Mutating a minibinder against a restriction endonuclease

The target is a restriction endonuclease, or possibly one domain of it: MPFLCHTIRVKGTDMYPKKLQEVLAFLNSIQIDIAEGHEDGRVNSITDEDTLIDLLIEEFGADNIIKPPPRCWWDVKIFGYFFNIKSSGYDAADNFSSKSAILWALTSLSEKDVVIKGRDQWKQFQDRLKDAKDTDNNRDYYILSINKNTNEVHLSSLKTLNRITSNGNNLPFQINWKHNITTVNRTHRQAYDFLVQCYKESVSKKLSQHDDYESL

The starting binder is: MSALSRRLAARSRSLRRRLRRILRKMDSGDYDDDDVMEFFSLFDEWMDHRSRLRAYRRSRRRRRRRRR

The two are predicted to dock like this:
């Protein structure tokens, strides 16, 4: 058999909750309407986060689409799932720096207990991450990415990212969305190992920078 | 070069060397979760030290300017 049918035929949404697949389909139906000139008079683009969230509230209801309090670690809660919303030209890597989102995806901690603020944020992250390797949970942290050039909307998540771009200046991760249209189904342990490996690579690049006091 | 400046540079080199050592071990595949936690701990120490080093350098530049 020349094909890996179950891995090749996953188009990036079958592994996600059914309600999130419906949300993705809705957003892309609006993108098609805009492209064909059939847009709603109040929608010219879905690349604006507030506009996108308002459309979701109108379609799915305010009980299901929840805006965060100020300075929250998530951008929107959709049917109880936590999301980052990212609009990008898909031509360069974007920063992803949320330790709280990583803790949510990889641990069993409560929503309050994943909050990292104040001093020693890496220590807080490390201390809470210690149990992640043995946790088997169905959690993830989801990402709606919107191509500014095409208005196409893609769904991905921390546990399913195909590729993370390493840059020592933008820890823990940078993500180029063009590489994450096709995603990877992972177990919890596989996702933990993937994210640790990506972090290792980013730190290794940071170490290659010359931050040597002896040149002063 | 001040004694403080030399101590800061030596600590930076020590932390970077230890980080490289743990990273090489982890890349070989022969590592456990204690090694992962050591890696995170060393990185935290290094980032904290870099913050102190940057503050020290800013303070030195301000003093040199005022003396001119």
């Amino acid at each position: 058999m020349p094909f890996l049918c179950h891995t090749i035929r996953v188009k990036g949404t079958d592994m996600y909750p059914k309600k999130l697949q419906e949300v993705l389909a809705f957003l892309n139906s609006i993108q098609i309407d805009i492209a064909e000139g059939h847009e709603d008079g109040r929608v010219n683009s879905i690349t604006d986060e507030d506009t996108l969230i308002d459309l979701l509230i109108e379609e799915f209801g305010a009980d299901n689409i929840i805006k965060p309090p100020p300075r929250c670690w998530w951008d929107v809660k959709i049917f109880g799932y936590f999301f980052n919303i990212k609009s990008s030209g898909y031509d360069a890597a974007d920063n992803f720096s949320s330790k709280s989102a990583i803790l949510w995806a990889l641990t069993s901690l409560s929503e309050k207990d994943v909050v990292i603020k104040g001093r020693d944020q890496w220590k807080q992250f490390q201390d809470r991450l210690k149990d992640a390797k043995d946790t088997d949970n169905n959690r993830d942290y989801y990402i709606l990415s919107i191509n500014k050039n095409t208005n196409e909307v893609h769904l991905s998540s921390l546990k399913t990212l195909n590729r993370i771009t390493s840059n020592g200046n933008n820890l823990p991760f940078q993500i180029n969305w063009k590489h994450n249209i096709t995603t990877v189904n992972r177990t919890h342990r596989q996702a933990y190992d993937f994210l640790v490996q990506c972090y290792k690579e980013s730190v290794s690049k940071k170490l290659s920078q010359h931050d040597d006091y002896e040149s002063l | 070069m001040s004694a403080l400046s030399r101590r800061l540079a030596a600590r930076s080199r020590s932390l970077r060397r230890r980080l490289r050592r743990i990273l090489r071990k982890m890349d070989s595949g022969d590592y456990d979760d204690d090694d992962v936690m050591e890696f995170f701990s060393l990185f935290d120490e290094w980032m904290d030290h870099r913050s102190r080093l940057r503050a020290y350098r800013r303070s030195r530049r301000r003093r040199r300017r005022r003396r001119r």

Every structure and every effect on binding described here is a computer prediction, not a measurement.

1. Problem: Leu8, in the binder's first helix, makes no lasting contact with the target. What happens when Leu8 is mutated to Met? Solution: The mutation is predicted to be harmless, but brings no gain. Met8 finds no steady partner either, so exchanging one nonpolar side chain for another probably matters little here. The starting design remains the parent, the best design so far, on which each new variant is built.

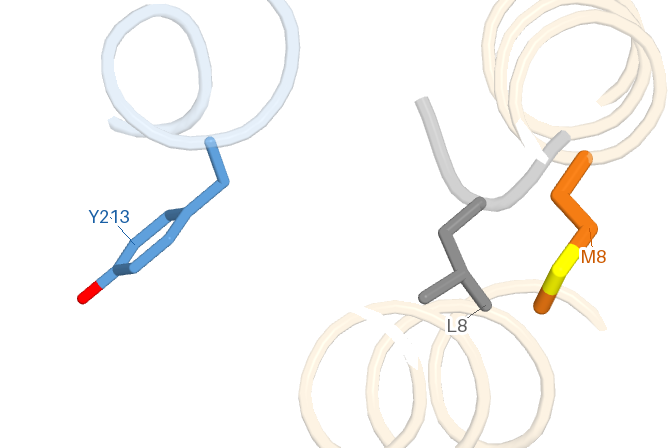
Leu8 to Met is shown with target Tyr213, with the old side chain in gray, the new one in orange and the target in blue, as in all the close-ups. The close-ups each come from a single predicted structure, whose polar contacts are dashed; the text goes by what most predictions agree on, which may be fewer bonds.

2. Problem: Leu53, in the binder's second helix, also lacks a steady partner on the target. How does Leu53 to Lys fare? Solution: It comes out behind in the prediction, and Leu53 stays. The variant cannot be placed on the target with confidence, so contacts offer no explanation. Another positive charge may be unwelcome in a helix already rich in arginine, but that is conjecture.

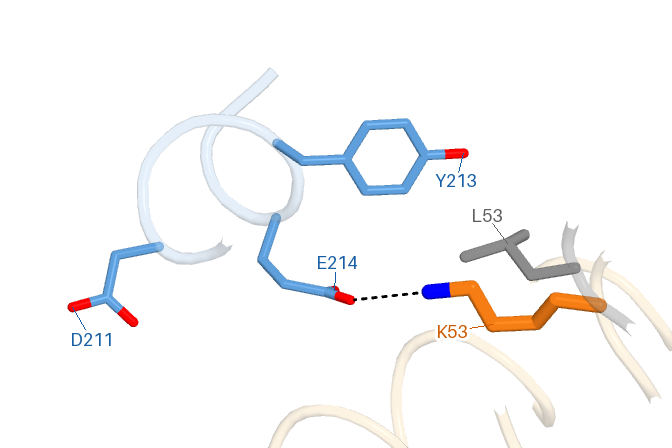
Leu53 to Lys is shown with target Asp211, Tyr213 and Glu214.

3. Problem: Binder Phe40, in helix 2, lies against the target's Gln126, Leu129 and Tyr199, and its backbone forms a hydrogen bond with Gln126. What does Phe40 to Gln do? Solution: This mutation is expected to hurt, and the parent is kept. No reliable binding arrangement emerges. A polar amide is probably a poor substitute for a ring that covers the nonpolar surfaces of a leucine and a tyrosine.

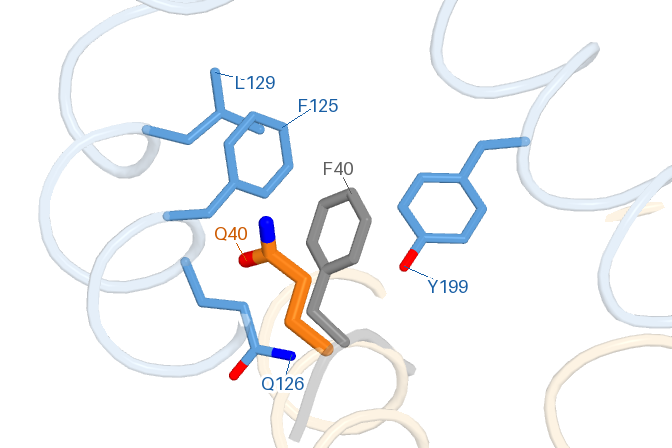
Phe40 to Gln, with the variant laid onto the parent's pose, is shown with target Phe125, Gln126, Leu129 and Tyr199.

4. Problem: The next variant combines Phe40 to Tyr with Leu53 to Phe, both in binder helix 2. Phe40 touches target Gln126, Leu129 and Tyr199, while Leu53 has no regular contact. What is the joint effect? Solution: The pair is predicted to be harmful, and neither mutation is carried forward. The binder's position becomes uncertain. A hydroxyl at 40 could be hard to bury, or a ring at 53 hard to accommodate, and this variant cannot separate the two.

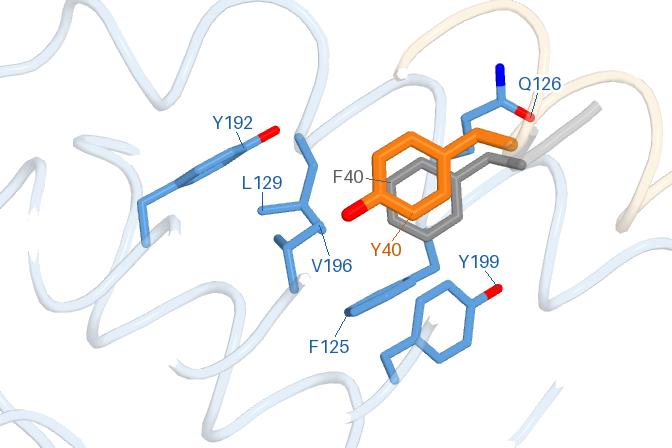
Phe40 to Tyr is shown with target Phe125, Gln126, Leu129, Tyr192, Val196 and Tyr199.

5. Problem: Asp44, one turn along from Phe40 in the binder, rests against target Trp122. What follows from Asp44 to Gly? Solution: The modelled interface improves, and this variant becomes the parent. Gly44 only grazes target Trp122, Lys123 and Gln126, but its neighbours gain: binder Phe40 reaches target Val196, and binder Met47 reaches Trp122 and Leu171. The Phe40 hydrogen bond is lost, as is a salt bridge from binder Asp33 to target Lys133. Glycine usually weakens a helix, yet removing a charged group beside the tryptophan seems to let the nonpolar face settle more snugly.

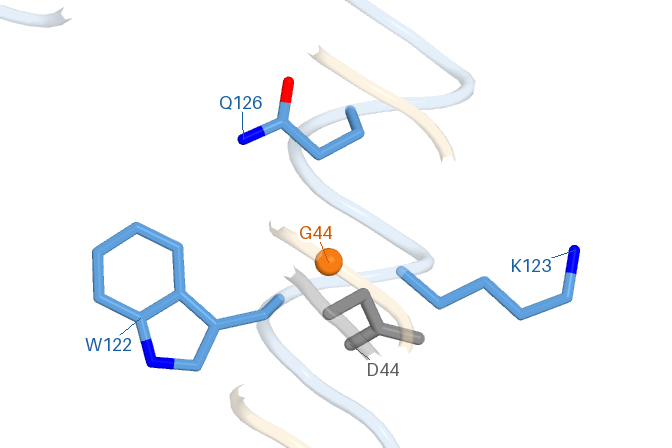
Asp44 to Gly is shown with target Trp122, Lys123 and Gln126.

6. Problem: Asp27, near the end of binder helix 1, forms a salt bridge with target Lys200. How does the complex respond to Asp27 to Pro? Solution: The mutation is predicted to destabilize it greatly and is dropped. The model gives no trustworthy placement for the binder. Proline cannot pair with the lysine and lacks the backbone NH that a helix uses for hydrogen bonding, so both lost charge and distorted geometry may contribute.

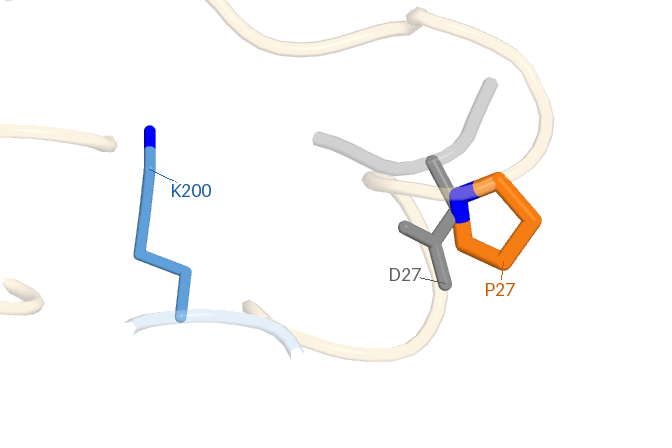
Asp27 to Pro is shown with target Lys200.

7. Problem: Next door in helix 1, binder Met26 leans on the same target Lys200. What comes of Met26 to Gln? Solution: The variant falls behind the parent in the prediction, so Met26 remains. Its docking is too uncertain for contacts to be read. Lysine has a hydrocarbon stem beneath its charged tip, and methionine plausibly fits along that stem better than a polar amide of similar length.

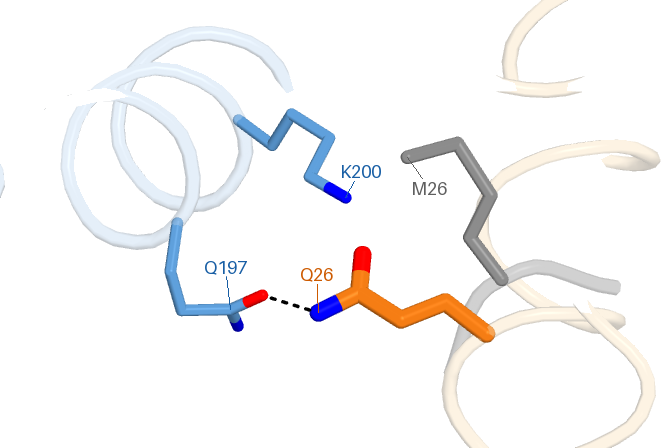
Met26 to Gln is shown with target Gln197 and Lys200.

8. Problem: Binder Phe39, in helix 2, sits against Tyr199, Lys200 and Val203 on one target helix. What is the effect of Phe39 to Trp? Solution: It is expected to hurt binding, and Phe39 is retained. Again the model settles on no dependable arrangement. Tryptophan keeps the aromatic character, so the likely difficulty is that its larger double ring does not fit the available space.

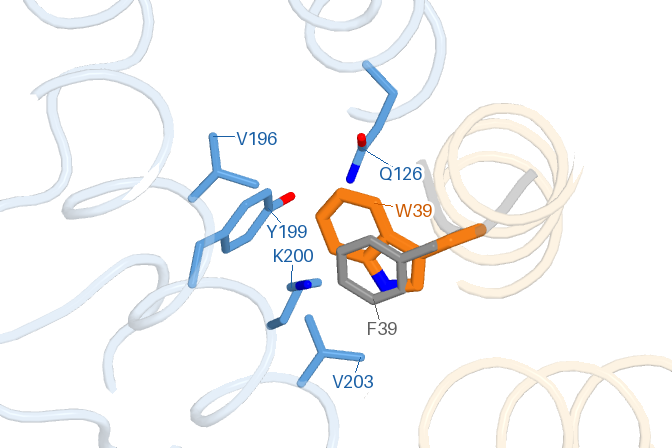
Phe39 to Trp is shown with target Gln126, Val196, Tyr199, Lys200 and Val203.

9. Problem: In the current parent, binder Phe40 touches target Gln126, Leu129, Val196 and Tyr199. Where does Phe40 to Ala leave the design? Solution: The mutation is predicted to be harmful, and the parent stands. The binder no longer has a well-defined position. A methyl group would leave most of the ring's space empty. Together with the glutamine variant, this suggests that the site needs both bulk and nonpolar character.

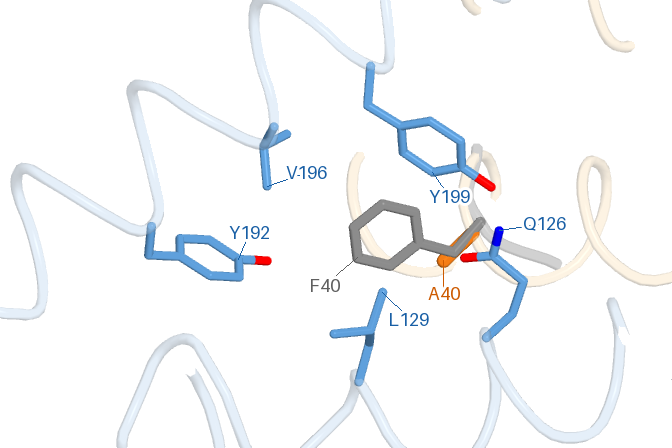
Phe40 to Ala, with the variant laid onto the parent's pose, is shown with target Gln126, Leu129, Tyr192, Val196 and Tyr199.

10. Problem: Met37, early in binder helix 2, lies against target Lys130. What does Met37 to Asp bring? Solution: The variant comes out far ahead in the prediction and becomes the parent. Asp37 forms a salt bridge with target Lys133, which lost its pairing with binder Asp33 in variant 5. With two lysines a turn apart, this patch of the target probably rewards a negative charge more than a nonpolar contact.

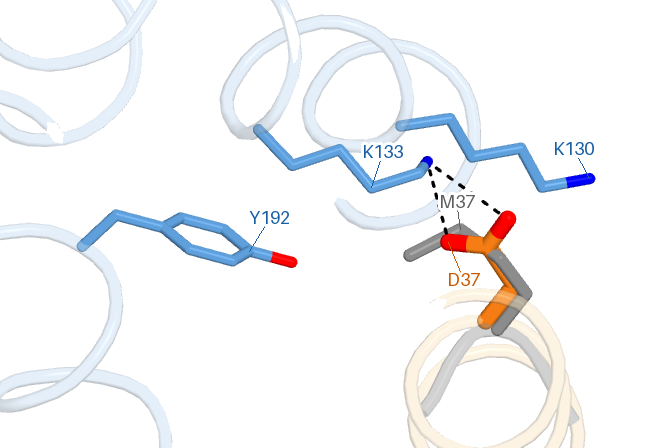
Met37 to Asp is shown with target Lys130, Lys133 and Tyr192.

11. Problem: Binder Ala9, in helix 1, has no steady contact, while binder Phe43, in helix 2, touches target Trp122, Leu171, Tyr199 and Val203. What happens with Ala9 to Leu and Phe43 to Met together? Solution: The pair is expected to help, and both enter the parent. Leu9 reaches Tyr213 and Leu216 in the target's C-terminal tail, and Met43 keeps the old contacts except Leu171. Binder Leu23 gains target Ser204 and binder Tyr56 gains Leu216, while Phe40 loses Gln126. A new nonpolar hold on the tail could be responsible, as could a more flexible side chain at the centre, but neither mutation is tested alone.

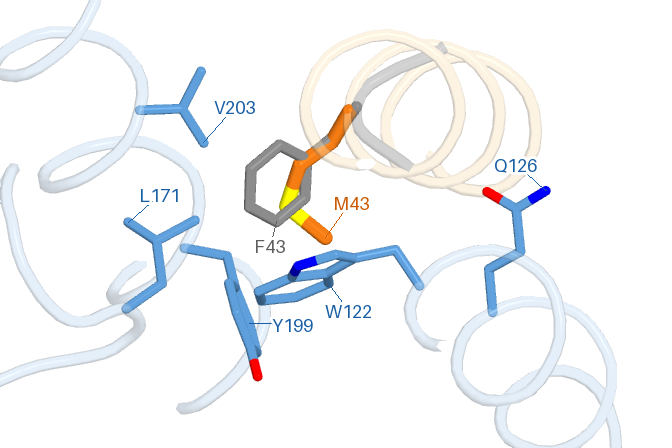
Phe43 to Met is shown with target Trp122, Gln126, Leu171, Tyr199 and Val203.

12. Problem: Binder Met26 still rests on target Lys200. How does Met26 to Leu compare? Solution: The modelled interface deteriorates, and Met26 is kept. Leu26 also touches Lys200, and binder Trp46 gains target Val203, but a salt bridge between binder Asp33 and target Arg189 disappears. Since both glutamine and leucine do worse, nonpolar character alone seems insufficient, and methionine's long, unbranched shape may matter too.

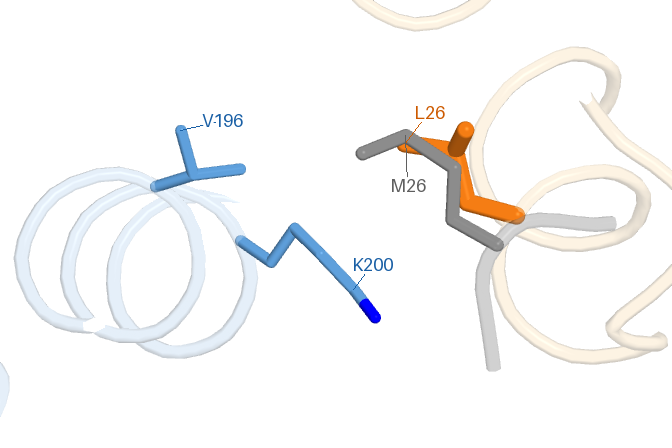
Met26 to Leu is shown with target Val196 and Lys200.

13. Problem: In binder helix 2, Ser41 just brushes target Gln126, and Arg50 lies against target Lys206 despite their like charges. What is the result of Ser41 to Asp with Arg50 to Gln? Solution: Together they are predicted to be very harmful, and both are discarded. Asp41 forms a salt bridge with target Lys130 but also sits close to the negative Asp127. Gln50 hardly reaches Lys206. Binder Phe40 regains Gln126, but binder Val36 loses target Val196 and Met43 loses Trp122. One charge repulsion is traded for another, and the lost nonpolar contacts may outweigh the new bridge, though the blame cannot be assigned to either mutation.

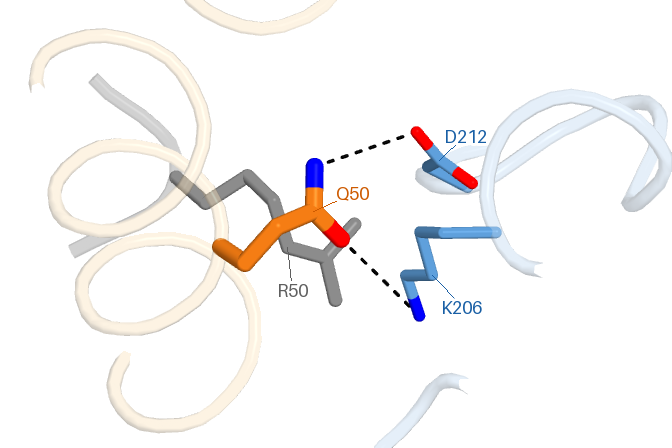
Arg50 to Gln is shown with target Lys206 and Asp212.

14. Problem: Binder Arg20, in helix 1, makes only glancing contact with target Leu207. What does Arg20 to Tyr do? Solution: It is predicted to destabilize the complex severely, so Arg20 stays. Tyr20 lies against Leu207 and forms a hydrogen bond with its backbone. Binder Leu19 shifts from target Val203 to Leu207, while binder Val36 and Met43 lose target Val196 and Trp122. Binder Asp37 gains contact with target Lys130, but Asp33 comes near the like-charged target Asp134. The ring appears to win its local contacts by pulling the binder out of its central fit.

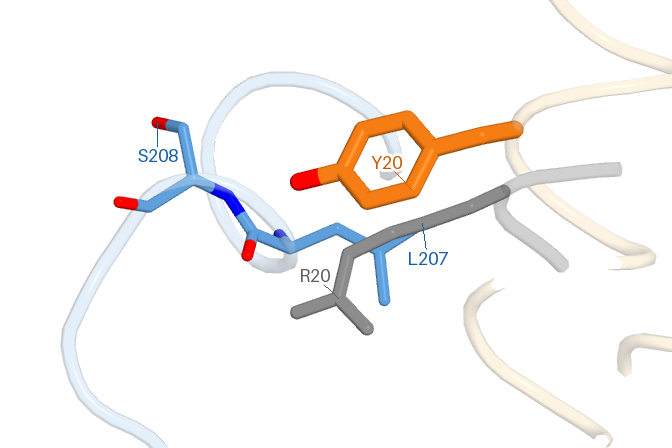
Arg20 to Tyr is shown with target Leu207 and Ser208.

15. Problem: In binder helix 2, Val36 touches target Val196, while Arg60 lies against target Leu216 and forms a hydrogen bond with its backbone. How do Val36 to Leu and Arg60 to Gln fare together? Solution: The variant comes out far behind in the prediction, and the parent is unchanged. Leu36 meets target Tyr192 instead of Val196, Gln60 has no steady contact, and the bridge from binder Asp33 to target Arg189 is lost. Binder Arg16 gains salt bridges with target Asp211 and Glu214, and binder Leu9 gains contact with Glu214, apparently without compensating. Extra bulk at 36, a weaker hold on the tail, or both could be the cause.

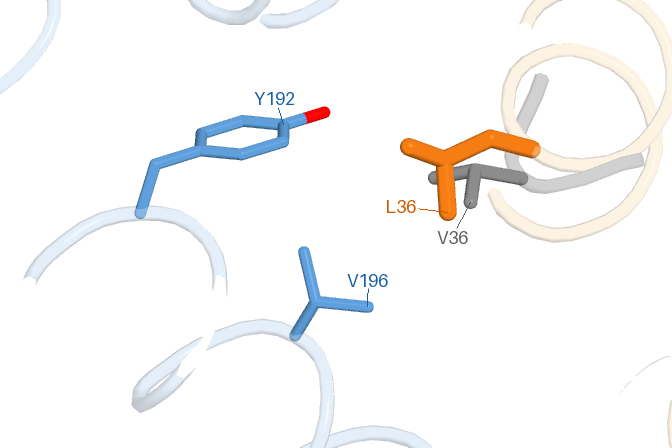
Val36 to Leu is shown with target Tyr192 and Val196.

The best design is variant 11, which carries Ala9 to Leu, Met37 to Asp, Phe43 to Met and Asp44 to Gly. It comes out far ahead of the starting binder in the prediction, and its interface is modelled with confidence.

Its sequence is: MSALSRRLLARSRSLRRRLRRILRKMDSGDYDDDDVDEFFSLMGEWMDHRSRLRAYRRSRRRRRRRRR

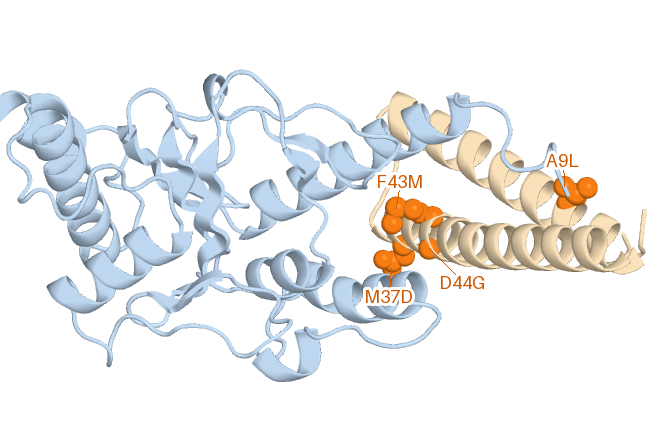
The final complex is shown with the target in pale blue, the binder in pale orange and the side chains that differ from the start as orange spheres.

What does this target want from a binder? The predictions favor a closely fitted nonpolar centre. Binder Phe39 and Phe40 cover target Leu129, Val196, Tyr199 and Val203 between them, with Val36 alongside. Met43 and Met47 meet target Trp122, and Trp46 meets Lys206 and Leu207. Phenylalanine is preferred to the alternatives tried at 39 and 40, methionine at 26, and glycine to aspartate at 44.

Around that centre, the predictions favor acidic binder residues facing the target's basic ones: Asp27 with Lys200, Asp33 with Arg189 and Asp37 with Lys133, the last giving the largest step forward. The target's tail is held by binder Leu9, Leu53, Tyr56, Arg57 and Arg60, all touching Leu216, although their separate contributions in this design are unknown.

The predictions argue against proline at 27, lysine at 53, a larger ring at 39, and small or polar side chains at 40. They also warn against gaining a contact at the edge, as Tyr20 does, at the expense of the nonpolar fit against target Trp122 and Val196.